# Nanobody design against an Arc family DNA-binding protein from Oscillospiraceae

Target sequence: MAVSKAQMQATKRFEDINYDKILVRLSKGSKQHIQTVAAENGESVNAYIVGAVNDRLKSEGHSELPTKATSEQECNNG

Starting nanobody, numbered sequentially along the chain: QVQLVESGGGSVQAGGSLRLSCAASGSTSSIDGRGWFRQAPGKEREGVAALSTLNGLTYYADSVKGRFTVSLDNAKNTVYLQMNSLKPEDTALYYCAALKTEVDENMYEKLKMYWGQGTQVTVSA

Predicted complex (target, then binder):
Amino acid sequence: MAVSKAQMQATKRFEDINYDKILVRLSKGSKQHIQTVAAENGESVNAYIVGAVNDRLKSEGHSELPTKATSEQECNNG
Amino acid sequence: QVQLVESGGGSVQAGGSLRLSCAASGSTSSIDGRGWFRQAPGKEREGVAALSTLNGLTYYADSVKGRFTVSLDNAKNTVYLQMNSLKPEDTALYYCAALKTEVDENMYEKLKMYWGQGTQVTVSA
Repeated sequence: MAVSKAQMQATKRFEDINYDKILVRLSKGSKQHIQTVAAENGESVNAYIVGAVNDRLKSEGHSELPTKATSEQECNNG
Repeated sequence: QVQLVESGGGSVQAGGSLRLSCAASGSTSSIDGRGWFRQAPGKEREGVAALSTLNGLTYYADSVKGRFTVSLDNAKNTVYLQMNSLKPEDTALYYCAALKTEVDENMYEKLKMYWGQGTQVTVSA
């Protein structure tokens, strides 16, 4: 289905209220390596990276970044 | 797949109120955001209100701030749009939308929008 300019703009607005983006440059070949490991773990590349960041945050005594499961519970305002 | 079913549209005089509802069903566990859009005749679809299910933040178009409120009932998996102090320029076809994260065959996350069929709101002078 073709996506209109208005729909693309709407999707971007939804994305912007939910997510920050950080560009990370890796040496050539790293992307495929991470993809392979994430697949072996049964998780997305994004989940793998966020998990690694959270492991380091936790080991340094900092609060972890929110994940979908945690955010889902916290967003129940019913 | 996510199915969205809108209700609550109708005709009302200026100054009146309506509450739109949007029930979600199907694979709803990874919905990132819920929201409302509208399209008036001859215009492009525009965002009206949105709510993040990840962080609870809300967004409102400037033209509706203070008059419209978006809210979520997780138990019913239903998002609402309370529309107060309605004006003739609010007349439009209102769509609910959901933004969902899906994982492709290469383990990358993709964002996908799901749309309802739309419900008409008509505000007479």

All structures and effects described here come from computational prediction, and none has been confirmed by experiment.

## The helix around target Phe14

The first design combines G33S and R34M in CDR1 with L57R in CDR2, and predicted affinity rises. Gly33 only grazes the target, whereas serine's hydroxyl hydrogen-bonds to target Asn18 and the backbone of target Phe14. Arg57 rests against target Ile17, which leucine hardly reaches, and position 34 stays peripheral. The new bonds are a plausible cause, though the mutations are not separated. This design becomes the parent.

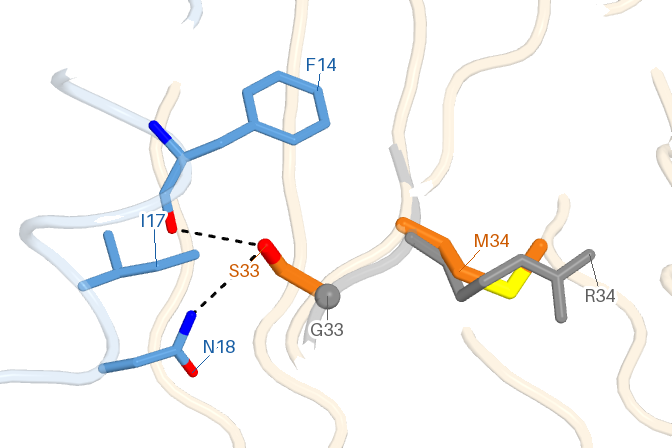
G33S and R34M near target Phe14, Ile17 and Asn18, with old side chains gray, new ones orange and target residues blue. The close-ups each come from a single predicted structure, whose polar contacts are dashed; the text follows the consensus of the predictions, so the two can differ.

With A50T and S52T in CDR2 and A97D and E109D in CDR3, the nanobody is expected to be a weaker binder. Positions 50 and 97 lose their contact with target Phe14, whose aromatic ring is probably a poor neighbor for aspartate. Thr52 meets that ring but gives up serine's bond to target Asn18. Asp109 still bonds to target Ser44, but the pose shifts and binder Asp32 leaves target Tyr19. The parent stays.

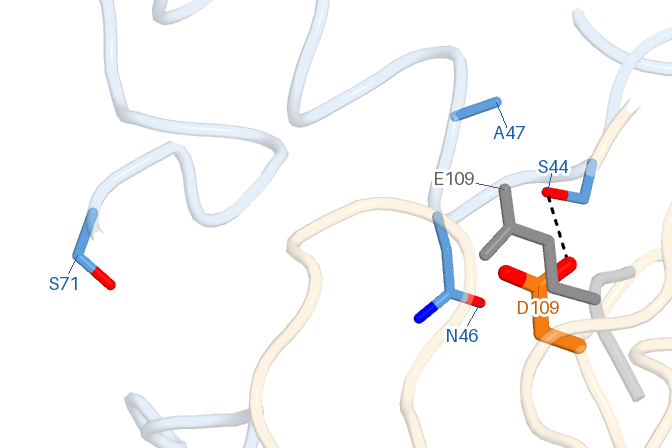
E109D beside target Ser44, Asn46 and Ala47.

Predicted affinity falls sharply for R57Y and Y59Q in CDR2 together with L99Y and Y108G in CDR3. In the parent, these positions cover target Ile17, Arg13, Phe14 and Val45, respectively. Glycine removes an entire aromatic side chain, and Tyr99 may crowd its site, but the complex is too uncertain to assign a cause. None is kept.

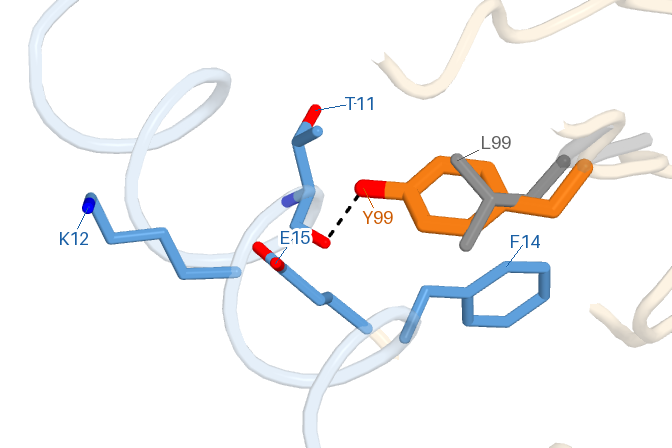
L99Y with target Thr11, Phe14 and Glu15.

D32H in CDR1, T53L and R57L in CDR2, and M107G in CDR3 give a design expected to bind much more weakly. No reliable pose emerges. Histidine removes the charge that pairs Asp32 with target Lys68, and glycine removes the side chain lying across target Ala39, Glu43 and Ser44. Either could matter, while Thr53 has no consistent contact to lose. The parent is unchanged.

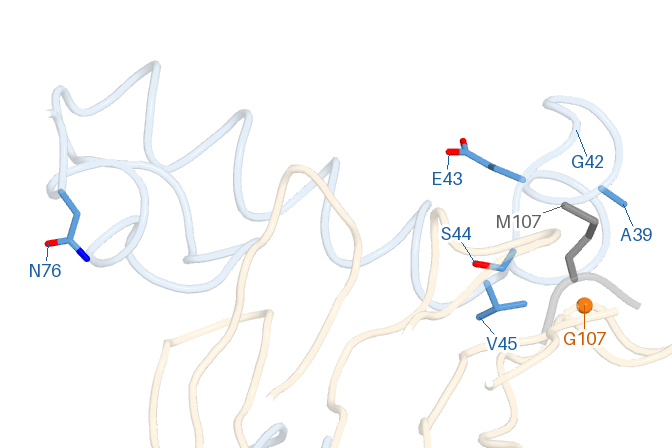
M107G near target Ala39, Glu43, Ser44 and Val45.

S33F alone lowers predicted affinity and is dropped. The new ring lies against target Phe14, Ile17 and Asn18, but cannot make serine's hydrogen bonds. Binder Ser52 and Asn55 also lose touch with target Ile17. Added bulk seems a poor exchange for a small polar group here.

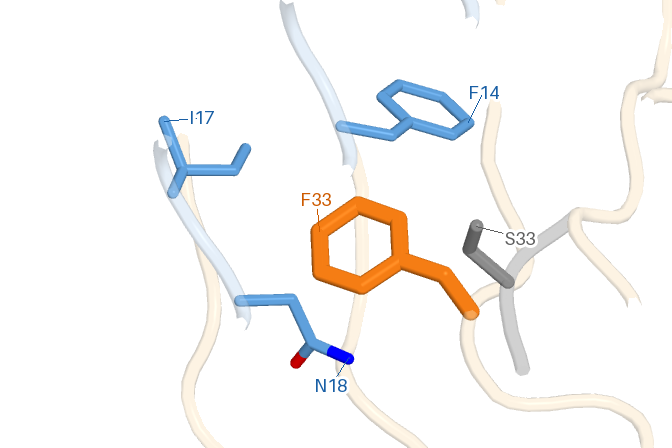
S33F against target Phe14, Ile17 and Asn18.

## CDR3 at target Ala39 and Thr11

The design carrying M107L and M113V, both in CDR3, is expected to be a stronger binder. Leu107 keeps the backbone-to-backbone hydrogen bond with target Val45, and its branched tip settles on target Ala38 and Ala39. Val113 extends methionine's contact with target Phe14 to Ala10 and Thr11, and its backbone bonds to target Gln7. Compact hydrophobic groups may fit these helical surfaces better than flexible methionines. Both mutations enter the parent.

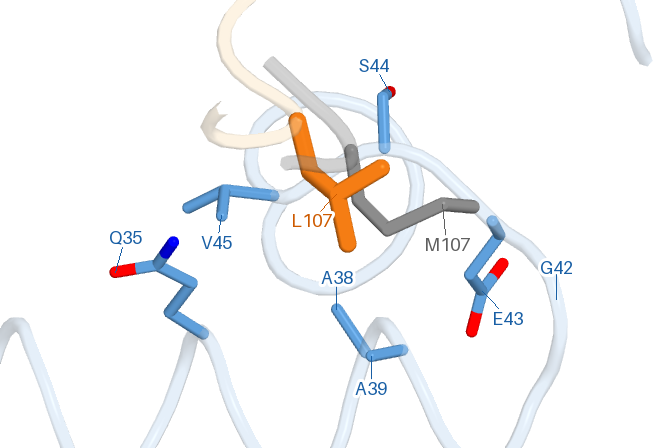
M107L beside target Ala38, Ala39, Ser44 and Val45.

Predicted affinity falls with L99V in CDR3. Valine still touches target Phe14, but elsewhere binder Arg57 loses target Ile17 and binder Leu107 loses target Ala38. The shorter side chain may seat the nanobody less well, although the local contacts do not explain the result. Leu99 is retained.

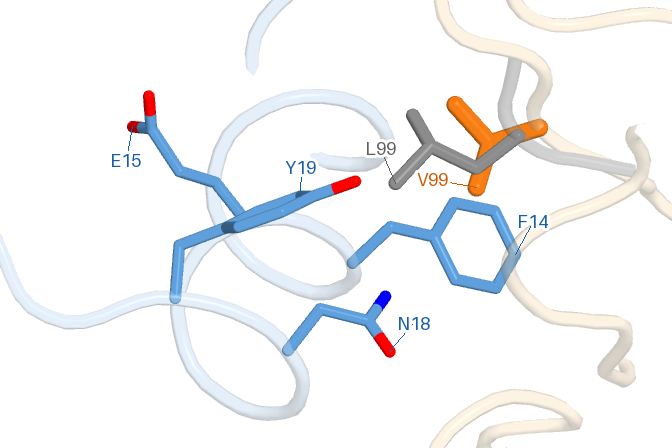
L99V with target Phe14, Glu15, Asn18 and Tyr19.

Next come D32E, S52G, L107Y and V113T, and predicted affinity drops steeply. Glu32 preserves aspartate's interactions, but Gly52 largely abandons target Ile17 and Asn18. Tyr107 trades target Ala38 for Gly42, while the more polar Thr113 holds only target Phe14. These losses may add up, and the parent stands.

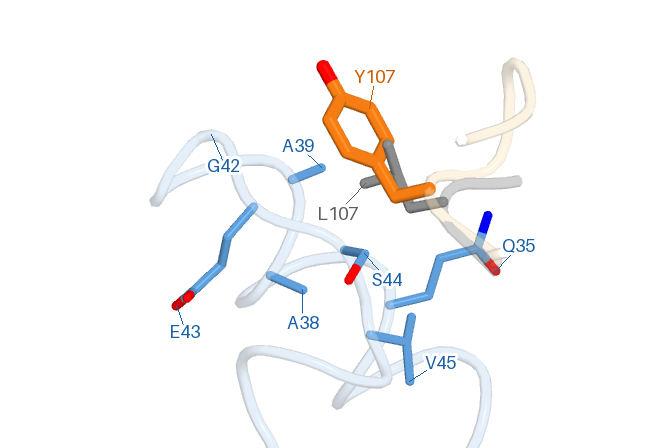
L107Y near target Ala38, Ala39, Gly42 and Val45.

## CDR2 and the loops at target Tyr19 and Lys68

L54T and Y59E in CDR2, with K112G in CDR3, make for a weaker predicted binder. Leu54 covers target Asn18 and Tyr19, whereas the smaller threonine only skims the surface, a possible source of the decline. Glu59 still touches target Arg13 and adds Ile17, and Lys112 has little contact to give up. The mutations are set aside.

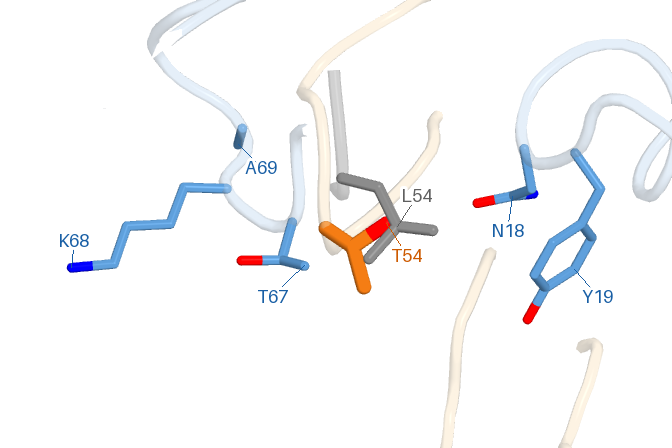
L54T near target Asn18, Tyr19, Thr67 and Lys68.

M34R, which restores the starting residue, joins L54V, N55W and Y59F in CDR2, and predicted affinity rises. Asn55 bonds to the backbone of target Ile17; tryptophan bonds instead to that of target Asn18 and spreads over target Tyr19, Pro66 and Thr67. Val54 meets target Lys68, Phe59 moves from target Arg13 to Ile17, and position 34 remains marginal. In the framework, binder Glu44 gains a salt bridge to target Arg13. The broad indole contact is an attractive explanation, but it is not tested alone. All four mutations are carried forward.

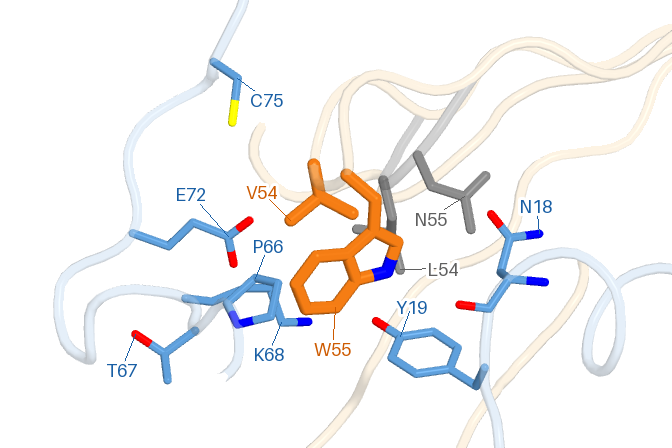
N55W and L54V with target Asn18, Tyr19, Pro66, Thr67 and Lys68.

The combination of D32K, L99Y and L107F is expected to be a far weaker binder. Lys32 loses aspartate's hydrogen bond to target Tyr19 and salt bridge to target Lys68, which it would now tend to repel. Tyr99 touches the same residues as leucine, and Phe107 adds target Gly42. The pose shifts, perhaps through the charge reversal or the larger rings. The parent is kept.

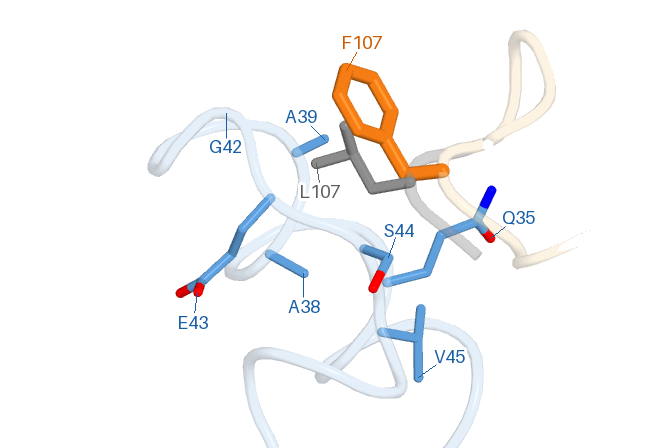
L107F near target Ala39, Gly42 and Val45.

On its own, S52V in CDR2 raises predicted affinity. In this parent, serine only brushes target Asn18, so there is no hydrogen bond to sacrifice. Valine fits against that residue, and binder Trp55 now reaches it too, suggesting that a small gap is filled. Target Lys68 switches its salt bridge from binder Asp32 to Glu109. This design is the new parent.

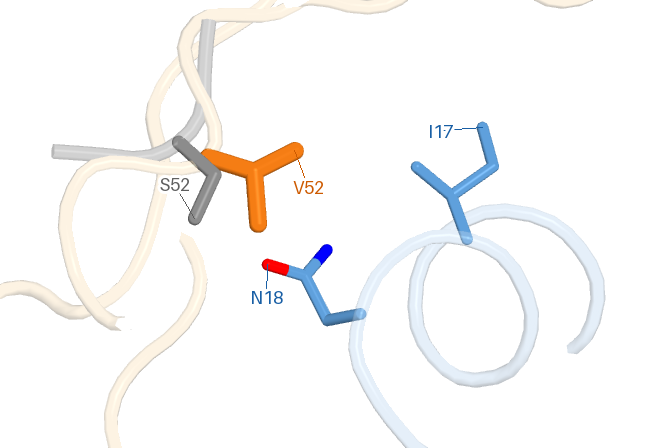
S52V beside target Ile17 and Asn18.

S30H and S33F together in CDR1 bring a large fall in predicted affinity. Ser30 has no regular target partner, while Ser33 touches target Phe14 and bonds to target Asn18. The complex cannot be modelled with confidence, but the result agrees with the earlier cost of S33F alone. Neither is adopted.

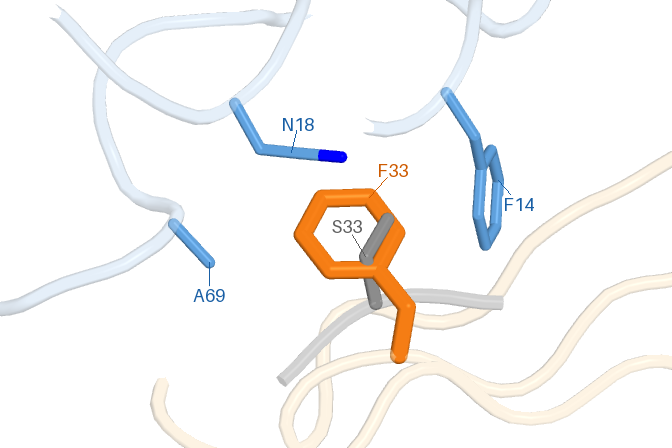
S33F with target Phe14 and Asn18.

With V54Y, W55N and L107N, the design is expected to bind far more weakly. Tyr54 adds target Thr67, but Asn55 keeps none of tryptophan's broad contact. Asn107 exchanges packing against target Ala39 and Ser44 for a bond to the backbone of target Glu43, and the pose moves. The polar gain apparently cannot offset the lost surface, so the parent stays.

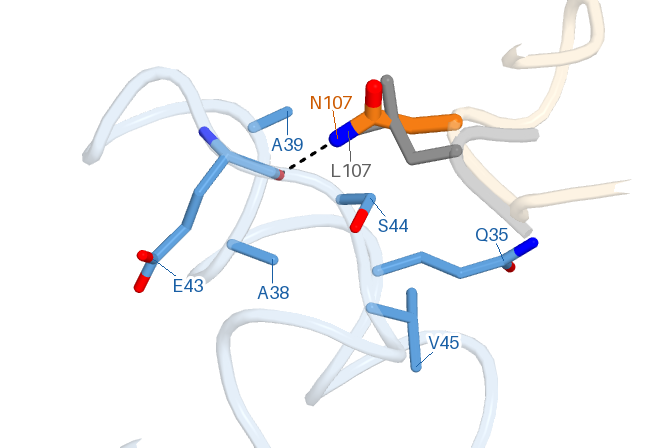
L107N near target Ala39, Glu43, Ser44 and Val45.

## CDR3 along target Ser44 to Asn46

Predicted affinity falls a long way with F59L, L107I and E109D. Leu59 and Ile107 keep their predecessors' partners. Asp109 still bonds to target Ser44 and Asn46 but loses the salt bridge to target Lys68, perhaps for lack of reach. Binder Trp55 also loses target Asn18 and Tyr19, so these conservative mutations seem to disturb more than their own sites. None is retained.

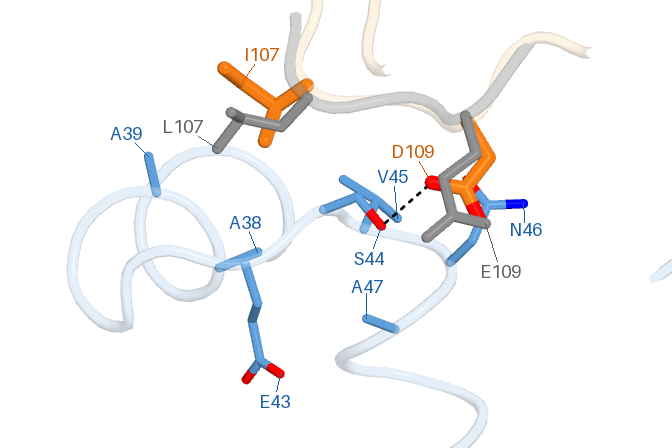
L107I and E109D with target Ala39, Ser44, Val45 and Asn46.

S33E, L107A and E109R yield a much weaker predicted binder. There is no dependable pose, so any explanation rests on the parent's contacts. Glutamate may be too large for serine's place beside target Phe14, alanine offers less to target Ala39, and arginine puts a positive charge where glutamate pairs with target Lys68. The parent remains.

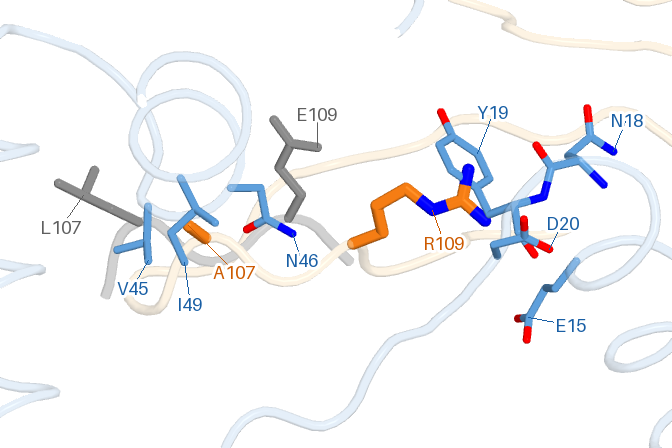
E109R and L107A, laid onto the parent's pose, with target Tyr19, Asp20, Val45 and Asn46.

For S33G, F59Y, L107G and V113M, predicted affinity falls heavily. Gly33 loses the bond to target Asn18, while Tyr59 and Met113 keep the same partners as before. Gly107 preserves the backbone bond to target Val45 but has no side chain to lay against the target, suggesting that this bond alone is not enough. The design is discarded.

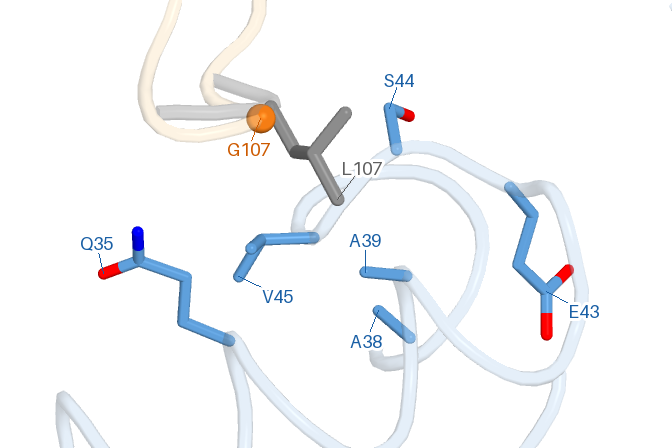
L107G near target Ala39, Ser44 and Val45.

L107M and V113M return both positions to methionine, and the result is expected to be a much weaker binder. The methionines keep the parent's contacts and add target Glu43 and Ala10, yet binder Trp55 loses its packing against target Asn18, Tyr19 and Thr67. Touching more residues locally need not improve the whole fit. The parent keeps leucine and valine, which are again favored as a pair.

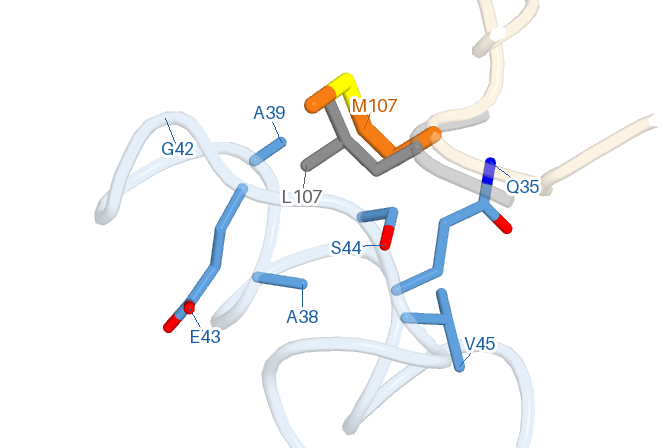
L107M beside target Ala39, Glu43, Ser44 and Val45.

## What the target asks of a binder

The best design is the parent formed by S52V. It differs from the start by G33S, S52V, L54V, N55W, L57R, Y59F, M107L and M113V, has a confidently modelled interface, and is expected to be a far stronger binder.

Final sequence: QVQLVESGGGSVQAGGSLRLSCAASGSTSSIDSRGWFRQAPGKEREGVAALVTVWGRTFYADSVKGRFTVSLDNAKNTVYLQMNSLKPEDTALYYCAALKTEVDENLYEKLKVYWGQGTQVTVSA

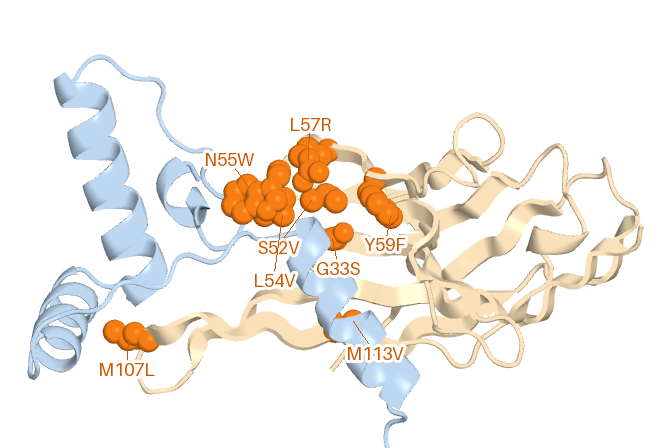
The final complex, with the target pale blue, the binder pale orange and side chains that differ from the start as orange spheres.

The predictions favor a hydrophobic surround for target Phe14, supplied by binder Phe37, Ala97, Leu99 and Val113. At target Asn18 they favor a small hydrogen-bonding serine at binder position 33 and valine at 52. Single mutations support the choices at 33, 52 and 99; the other preferences are inferred from combinations or contacts.

In CDR2, the favored arrangement has Trp55 spanning target Tyr19 and Pro66 to Lys68, with compact Val54 beside it and Phe59 against target Ile17. In CDR3, Leu107 covers target Ala39 while its backbone pairs with target Val45. Acidic side chains suit binder positions 32 and 109, where aspartate bonds to target Tyr19 and glutamate reaches target Ser44, Asn46 and Lys68.

The predictions argue against bulk at binder position 33, shortening Leu99, and returning both 107 and 113 to methionine. Less directly, they disfavor positive charge at 32 or 109, aspartate at 109, losing the ring at 55, and tiny, polar or aromatic residues at 107.